# Substitutions in an antibody Fv against the KH type-2 domain of GTPase Era

The target was the KH type-2 domain of GTPase Era from Lactobacillus delbrueckii subsp. bulgaricus.

Target sequence: IREQILRLTDQEVPHSTAVWVDQMNQRINGKLQIDATIFVEKDGQKRIIIGQRGSMIKQIGMRSRKEIENLLGEKVNLKLWVKVRR

Starting Fv, numbered sequentially along each chain: VH: QVQLQQSGAELMKPGASVKISCKATGYDFDEYFIEWVKQRPGHGLEWIGEIYPGLGITNYNEKFKGKATFTADTSSNTAYMQLSSLTSEDSAVYYCARGNLSNFNPMDYWGQGTSVTVSS VL: DIKMTQSPSSMYASLGERVTITCKASQDINEFLSWFQQKPGKSPKTLIYRADDLQDGVPSRFSGSGSGQDYSLTISSLEYEDMGIYYCLQDNEGPYTFGSGTKLEIK

Co-folded model of the target and the binder:
Amino acid sequence: IREQILRLTDQEVPHSTAVWVDQMNQRINGKLQIDATIFVEKDGQKRIIIGQRGSMIKQIGMRSRKEIENLLGEKVNLKLWVKVRR
Amino acid sequence: QVQLQQSGAELMKPGASVKISCKATGYDFDEYFIEWVKQRPGHGLEWIGEIYPGLGITNYNEKFKGKATFTADTSSNTAYMQLSSLTSEDSAVYYCARGNLSNFNPMDYWGQGTSVTVSS
Amino acid sequence: DIKMTQSPSSMYASLGERVTITCKASQDINEFLSWFQQKPGKSPKTLIYRADDLQDGVPSRFSGSGSGQDYSLTISSLEYEDMGIYYCLQDNEGPYTFGSGTKLEIK
């Protein structure tokens, strides 16, 4: 699962990013909750990932959610943070 | 307890400018969008635009470019929208709302609204 | 701009009835759709985001569904407190656009 998020992130964002899966839990309603953080080195990289109206991070989230759901065969609720790690 | 507190009602003359505030409490102001929405009777809801205070990113609905200007003061956790060259078409209730990009919720909490009335 | 066509524009329903409100987008919005409730004199309140995710504190009788261009809000068993105007919103791309609203009244 972590490797799938990393692969999609490397395809959609600038180099020098890292992804940490913060937790994976089952929600009460049966969806798998995945919390992840995309780390970048600088504010400029965060600006690119957030993009205009969050368009890049929405694209990453949508594609990642679909691939994870296909891999696991169950519904997923994906939460993505972008943070600067210096 | 996320809370967005807006400034009070404004009665304005045509041609003037008004600045509406939206004070945020209970969360990290720099990590969320502030969305601005216009509600006029008979015209529903319109998205004006947004600001990401932590990086100063602004996005405007093209319809409101030149009308609305967004700023934020991260030391006071307050976002602002200025409306310029007011006309009767600007009479509306204006809302701020918090955009939570992490869970893709564009407006998870709303301010109480600010009524702007422009006398003709 | 993405046009959101919301139906019906108004409706009456009885307590305990199942209620469904629909929104149709002019193009695929990839489940970036929210539902809001607005009671008279109040600000909007978020019910559903990302098509089917329930906002914290919203009763479980509210649910969302849909994909592509077609989305629905369902109230499984109508209560008096559910009266108001319901709006959808797409945030797939800017400018974000709202539906025209559905006024829900109880018989």

All structures and outcomes came from computational prediction, and none was measured in an assay.

## The VL loops and VH CDR-H2

Step 1 substituted N to Q at VH position 103 and N to W at VL position 30, after which the binder was predicted to bind as before. VH Q103 packed against target K79, which the shorter N had only grazed, while VL W30 lay against target M62 as N had. The added bulk brought no evident benefit, and the starting design remained the reference, the best design so far.

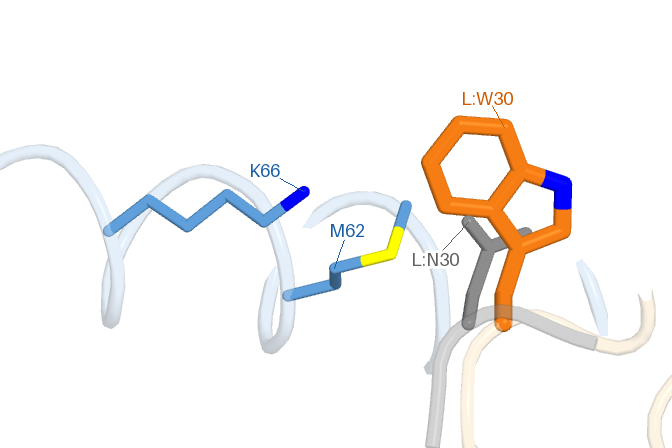
N to W at VL position 30, with the old side chain in gray, the new one in orange, and target M62 and K66 in blue. Dashes in these pictures mark polar contacts in a single prediction; the discussion ignores those that don't recur across predictions.

In step 2, F to H at VL position 32 and D to E at VL position 53 left predicted potency unchanged. VL H32 kept the contact with target K58 but lost target M62. VL E53, one carbon longer than D, formed salt bridges with target R27 as well as K31. These effects may have cancelled or both been small, and neither substitution was kept.

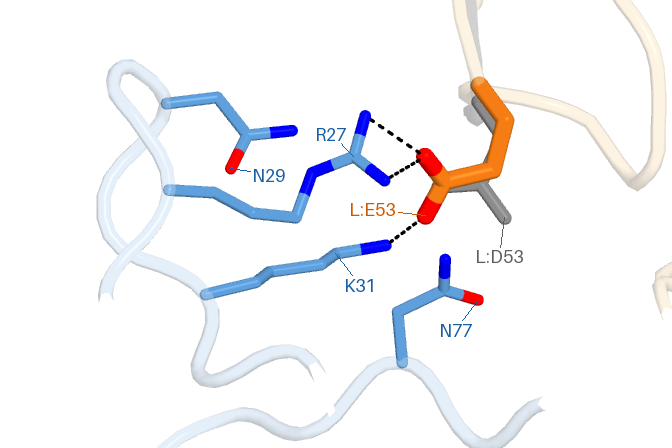
D to E at VL position 53, with target R27, N29, K31 and N77.

The step 3 variant, L to F at VH position 55 with D to N at VL position 53, was no different from the reference in modelled binding and was set aside. VH F55 covered target D43, K46 and R47 just as L had. Neutral VL N53 gave up the salt bridge to target K31, suggesting that this charge pair was dispensable.

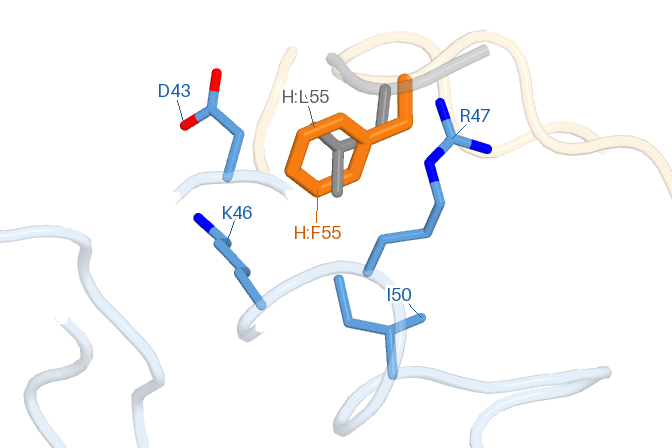
L to F at VH position 55, with target D43, K46, R47 and I50.

## The VH loops and neighbouring VL contacts

For step 4, I to L at VH position 57 and S to P at VH position 102, predicted binding strength was higher than for the reference. VH L57 packed against target I50 and G51 in place of R47. VH P102 retained the backbone hydrogen bond with target L80 and the contact with W81, and added K79. Proline restricts the backbone and may have held CDR-H3 in a shape suited to this target strand, although neither substitution was tested alone. Both entered the new reference.

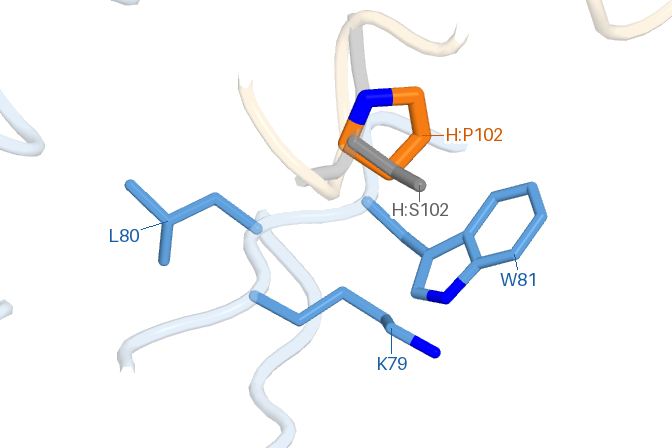
S to P at VH position 102, with target K79, L80 and W81.

Step 5 combined L to A at VH position 55 with D to L at VL position 52, and the computed result was weaker binding. VH A55 reached only target R47, where L had also covered D43 and K46. VL L52 lost the salt bridge to target K31. Either the reduced packing or the missing charge could have been responsible, and the reference stood.

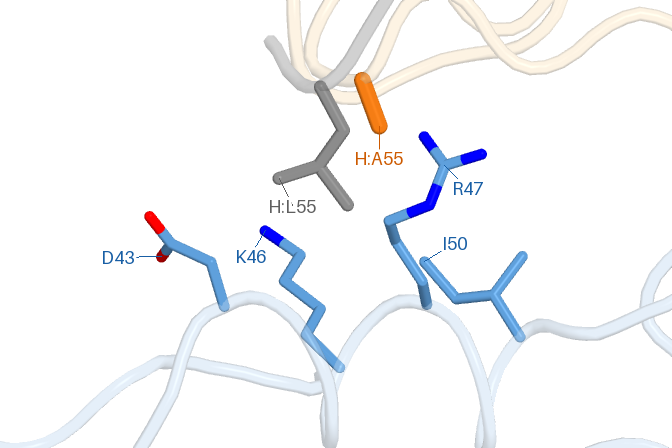
L to A at VH position 55, with target D43, K46, R47 and I50.

Step 6 evaluated E to K at VH position 31 and Y to V at VH position 32; this binder was predicted to bind more weakly than the reference. The charge reversal removed the salt bridge to target K46, and the small VH V32 no longer reached target W81. Both losses plausibly counted, and the pair was discarded.

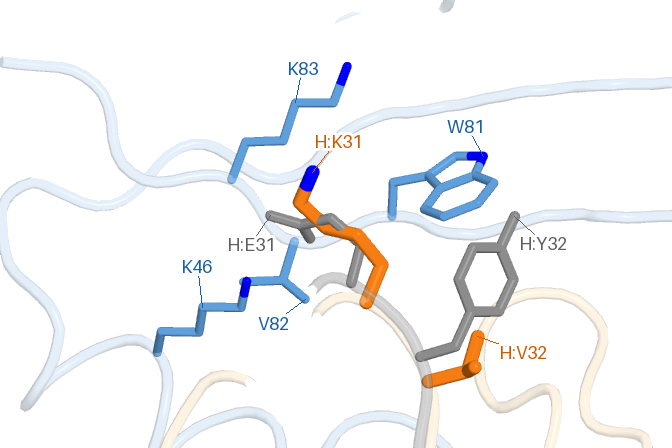
E to K at VH position 31 and Y to V at VH position 32, with target K46, W81, V82 and K83.

After step 7, D to P at VL position 53 and Y to V at VL position 96, the binder was expected to bind much as before. VL P53 lost the salt bridge to target K31, and VL V96 traded a hydrogen bond with target K58 for packing against R53. A new salt bridge from VH E50 to target R53 may have compensated. The reference was unchanged.

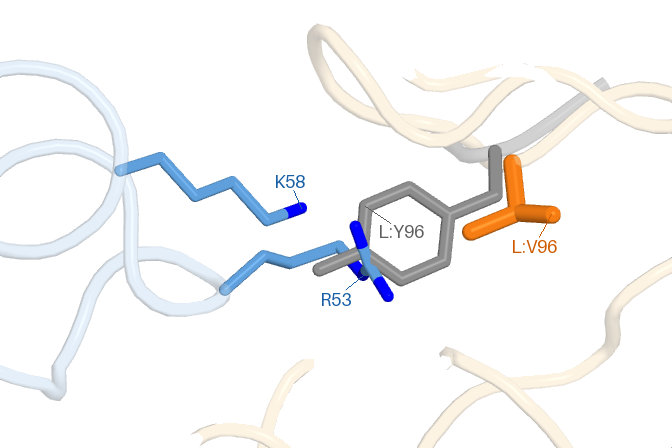
Y to V at VL position 96, with target R53 and K58.

In step 8, L to K at VH position 57 and R to K at VL position 50 rendered the binder less potent in the prediction. VH K57 left target I50 and G51 and brought its positive charge close to target R47. VL K50 exchanged a like-charge approach to target R65 for a hydrogen bond with N77. That exchange looked benign, making VH K57 the likelier cause, but neither substitution was retained.

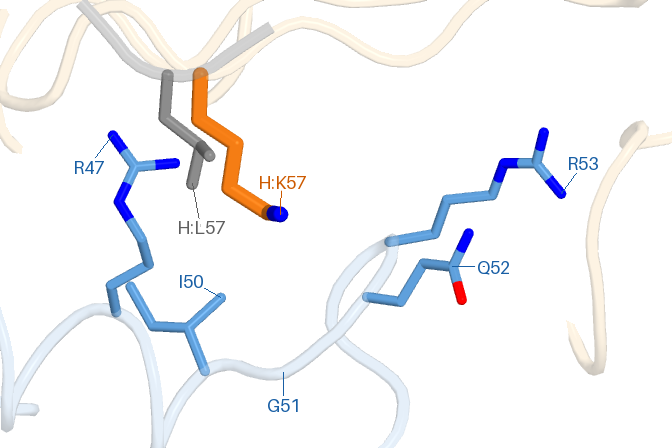
L to K at VH position 57, with target R47, I50, G51, Q52 and R53.

The step 9 variant, Y to N at VH position 52 with P to L at VH position 102, was predicted to be a far weaker binder and was dropped. In the reference, VH Y52 hydrogen-bonded to target K46 and packed against K46 and I50, while VH P102 lay along target K79 to W81. The variant could not be placed reliably on the target, so its contacts offered no explanation.

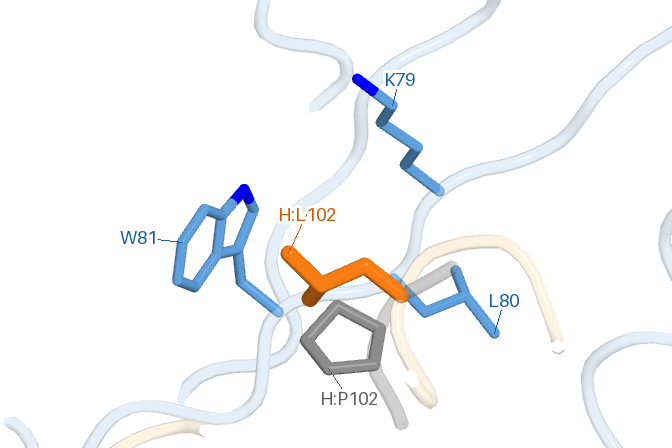
P to L at VH position 102, with target K79, L80 and W81.

## Contacts around target I50 and the basic side chains

For step 10, F to Y at VH position 33 and D to E at VL position 53, modelled binding strength was higher than for the reference. VH F33 had only brushed target I50, whereas Y, with its added hydroxyl, hydrogen-bonded to that residue's backbone. VL E53 again bridged target R27 and K31. Because the VL substitution had brought no gain in step 2, VH Y33 seemed the likelier contributor, though it was not isolated. Both were carried forward into the reference.

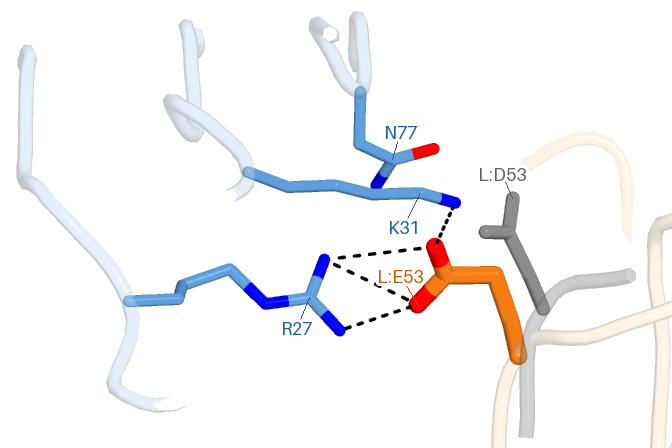
D to E at VL position 53, with target R27, K31 and N77.

Step 11 paired N to K at VL position 30 with D to F at VL position 91, and much weaker binding was computed. VL K30 lost contact with target M62. VL F91 kept a backbone hydrogen bond to target K58 but could not form the salt bridge, probably leaving that charge poorly compensated. The hydrogen bonds from VH Y33 to target I50 and from VH Y52 to target K46 also disappeared. The reference stood.

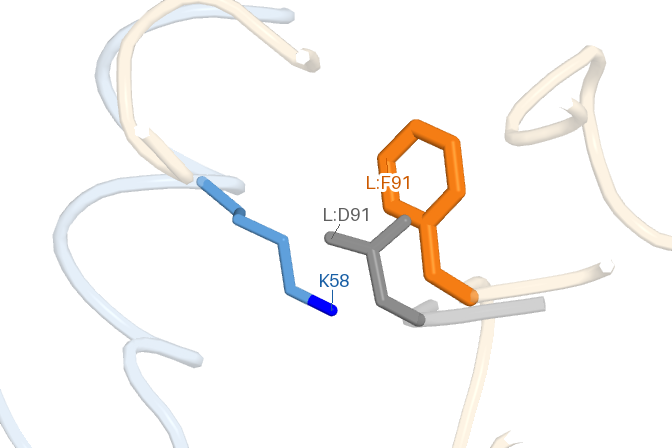
D to F at VL position 91, with target K58.

Step 12 tested E to W at VH position 31 and Y to R at VH position 32; this binder was predicted to bind far more weakly and was not kept. VH W31 still touched target K46, and VH R32 still touched target W81, but the salt bridge was gone, as were the hydrogen bonds of VH Y33 and Y52. As in step 6, CDR-H1 had become more positive, which probably suited target K46 poorly.

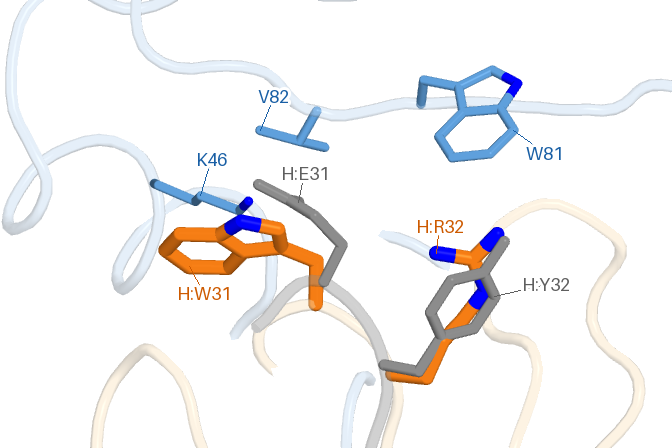
E to W at VH position 31 and Y to R at VH position 32, with target K46, W81 and V82.

## The CDR3 loops and their surroundings

After step 13, N to L at VH position 103 and Y to V at VL position 96, the binder was expected to bind more loosely. VH L103 packed against target K79 as N had, but VL V96 lost the tyrosine's hydrogen bonds to target K58 and the R53 backbone. Unlike in step 7, the valine did not settle against target R53 and VH E50 gained no salt bridge, which may explain the different result. Neither substitution was adopted.

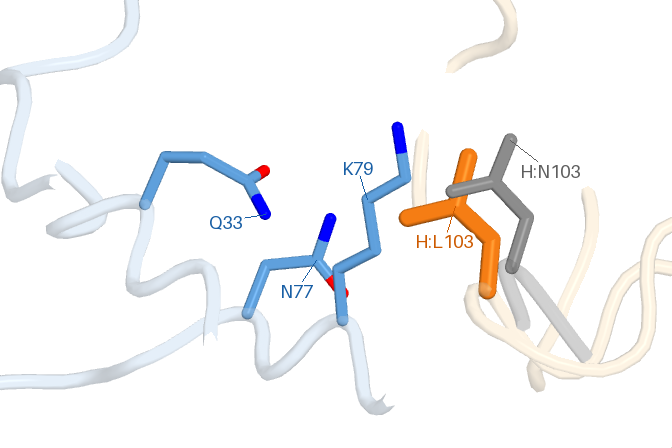
N to L at VH position 103, with target Q33, N77 and K79.

In step 14, Y to F at VH position 33 and F to Y at VH position 104 lowered predicted potency. Removing the hydroxyl at VH position 33 removed the hydrogen bond to target I50, while VH Y104 kept target K58 but lost I57. The result fitted a useful role for that bond, although a polar group near hydrophobic target I57 may also have been costly. The reference was retained.

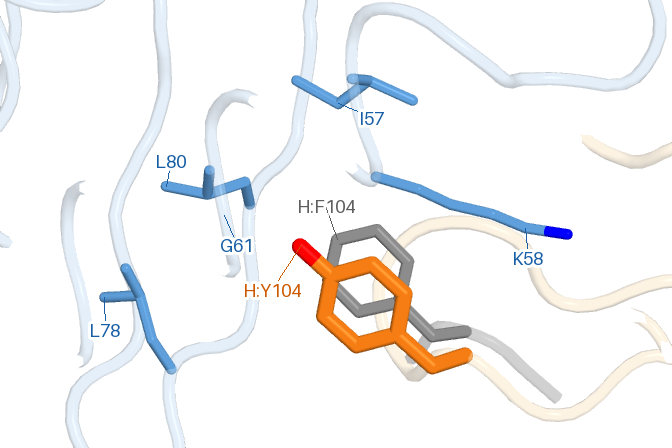
F to Y at VH position 104, with target I57, K58, G61, L78 and L80.

The step 15 variant, N to Q at VL position 30 with E to N at VL position 53, was about level with the reference in predicted binding and did not replace it. VL Q30 stayed against target M62, while VL N53 lost the salt bridges to target R27 and K31. Charge at this position again appeared to matter little, perhaps because water competes well for such pairs.

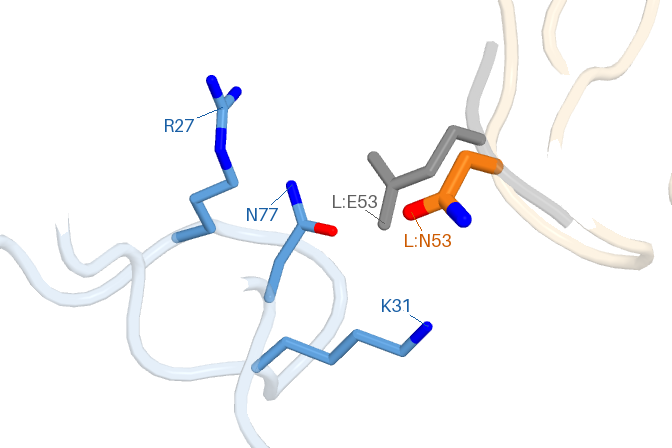
E to N at VL position 53, with target R27, K31 and N77.

For step 16, Y to F at VH position 32 and L to R at VH position 55, computed binding strength was far lower than for the reference. VH F32 only skimmed target W81. VH R55 replaced packing across target D43, K46 and R47 with a positive charge beside R47. Repulsion may have shifted the binder, since the VH E31 salt bridge and VH Y33 hydrogen bond were also lost. The pair was discarded.

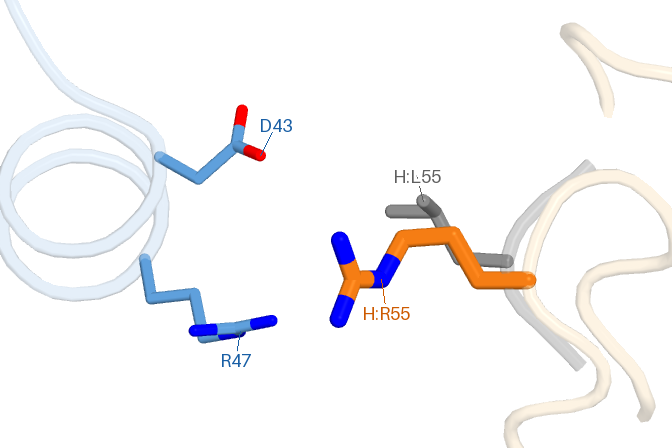
L to R at VH position 55, with target D43 and R47 and the old binder laid onto the new pose.

## The whole interface

The best design came from step 10 and was predicted to bind far more strongly than the start, with a confidently modelled interface. It carried F to Y at VH position 33, I to L at VH position 57, S to P at VH position 102 and D to E at VL position 53.

Final sequence: VH: QVQLQQSGAELMKPGASVKISCKATGYDFDEYYIEWVKQRPGHGLEWIGEIYPGLGLTNYNEKFKGKATFTADTSSNTAYMQLSSLTSEDSAVYYCARGNLPNFNPMDYWGQGTSVTVSS VL: DIKMTQSPSSMYASLGERVTITCKASQDINEFLSWFQQKPGKSPKTLIYRADELQDGVPSRFSGSGSGQDYSLTISSLEYEDMGIYYCLQDNEGPYTFGSGTKLEIK

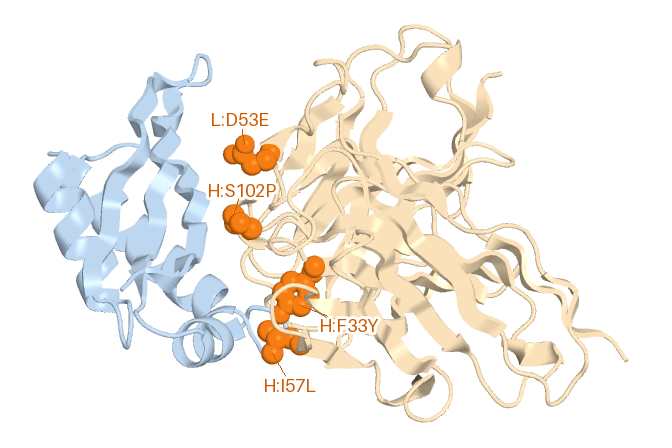
The whole final complex, with the target in pale blue, the binder in pale orange and the side chains that differ from the start as orange spheres.

Because substitutions came in pairs, preferences at single positions remained inferences. The predictions favored acidic side chains at VH position 31 and VL position 91, opposite target K46 and K58. Around target R47 and I50, they favored hydrogen-bonding tyrosines at VH positions 33 and 52, a sizeable hydrophobic residue (L or F) at VH position 55, and L at VH position 57. They also favored VH P102 and Y32 against the target strand bearing W81, VH F104 against target I57 and, in the final setting, VL Y96 beside target R53 and K58. VL position 53 tolerated varied side chains. The predictions disfavored positive charge at VH positions 31, 55 and 57, trimming the large VH side chains that covered the target, and replacing the salt bridges to target K46 and K58 with aromatic bulk.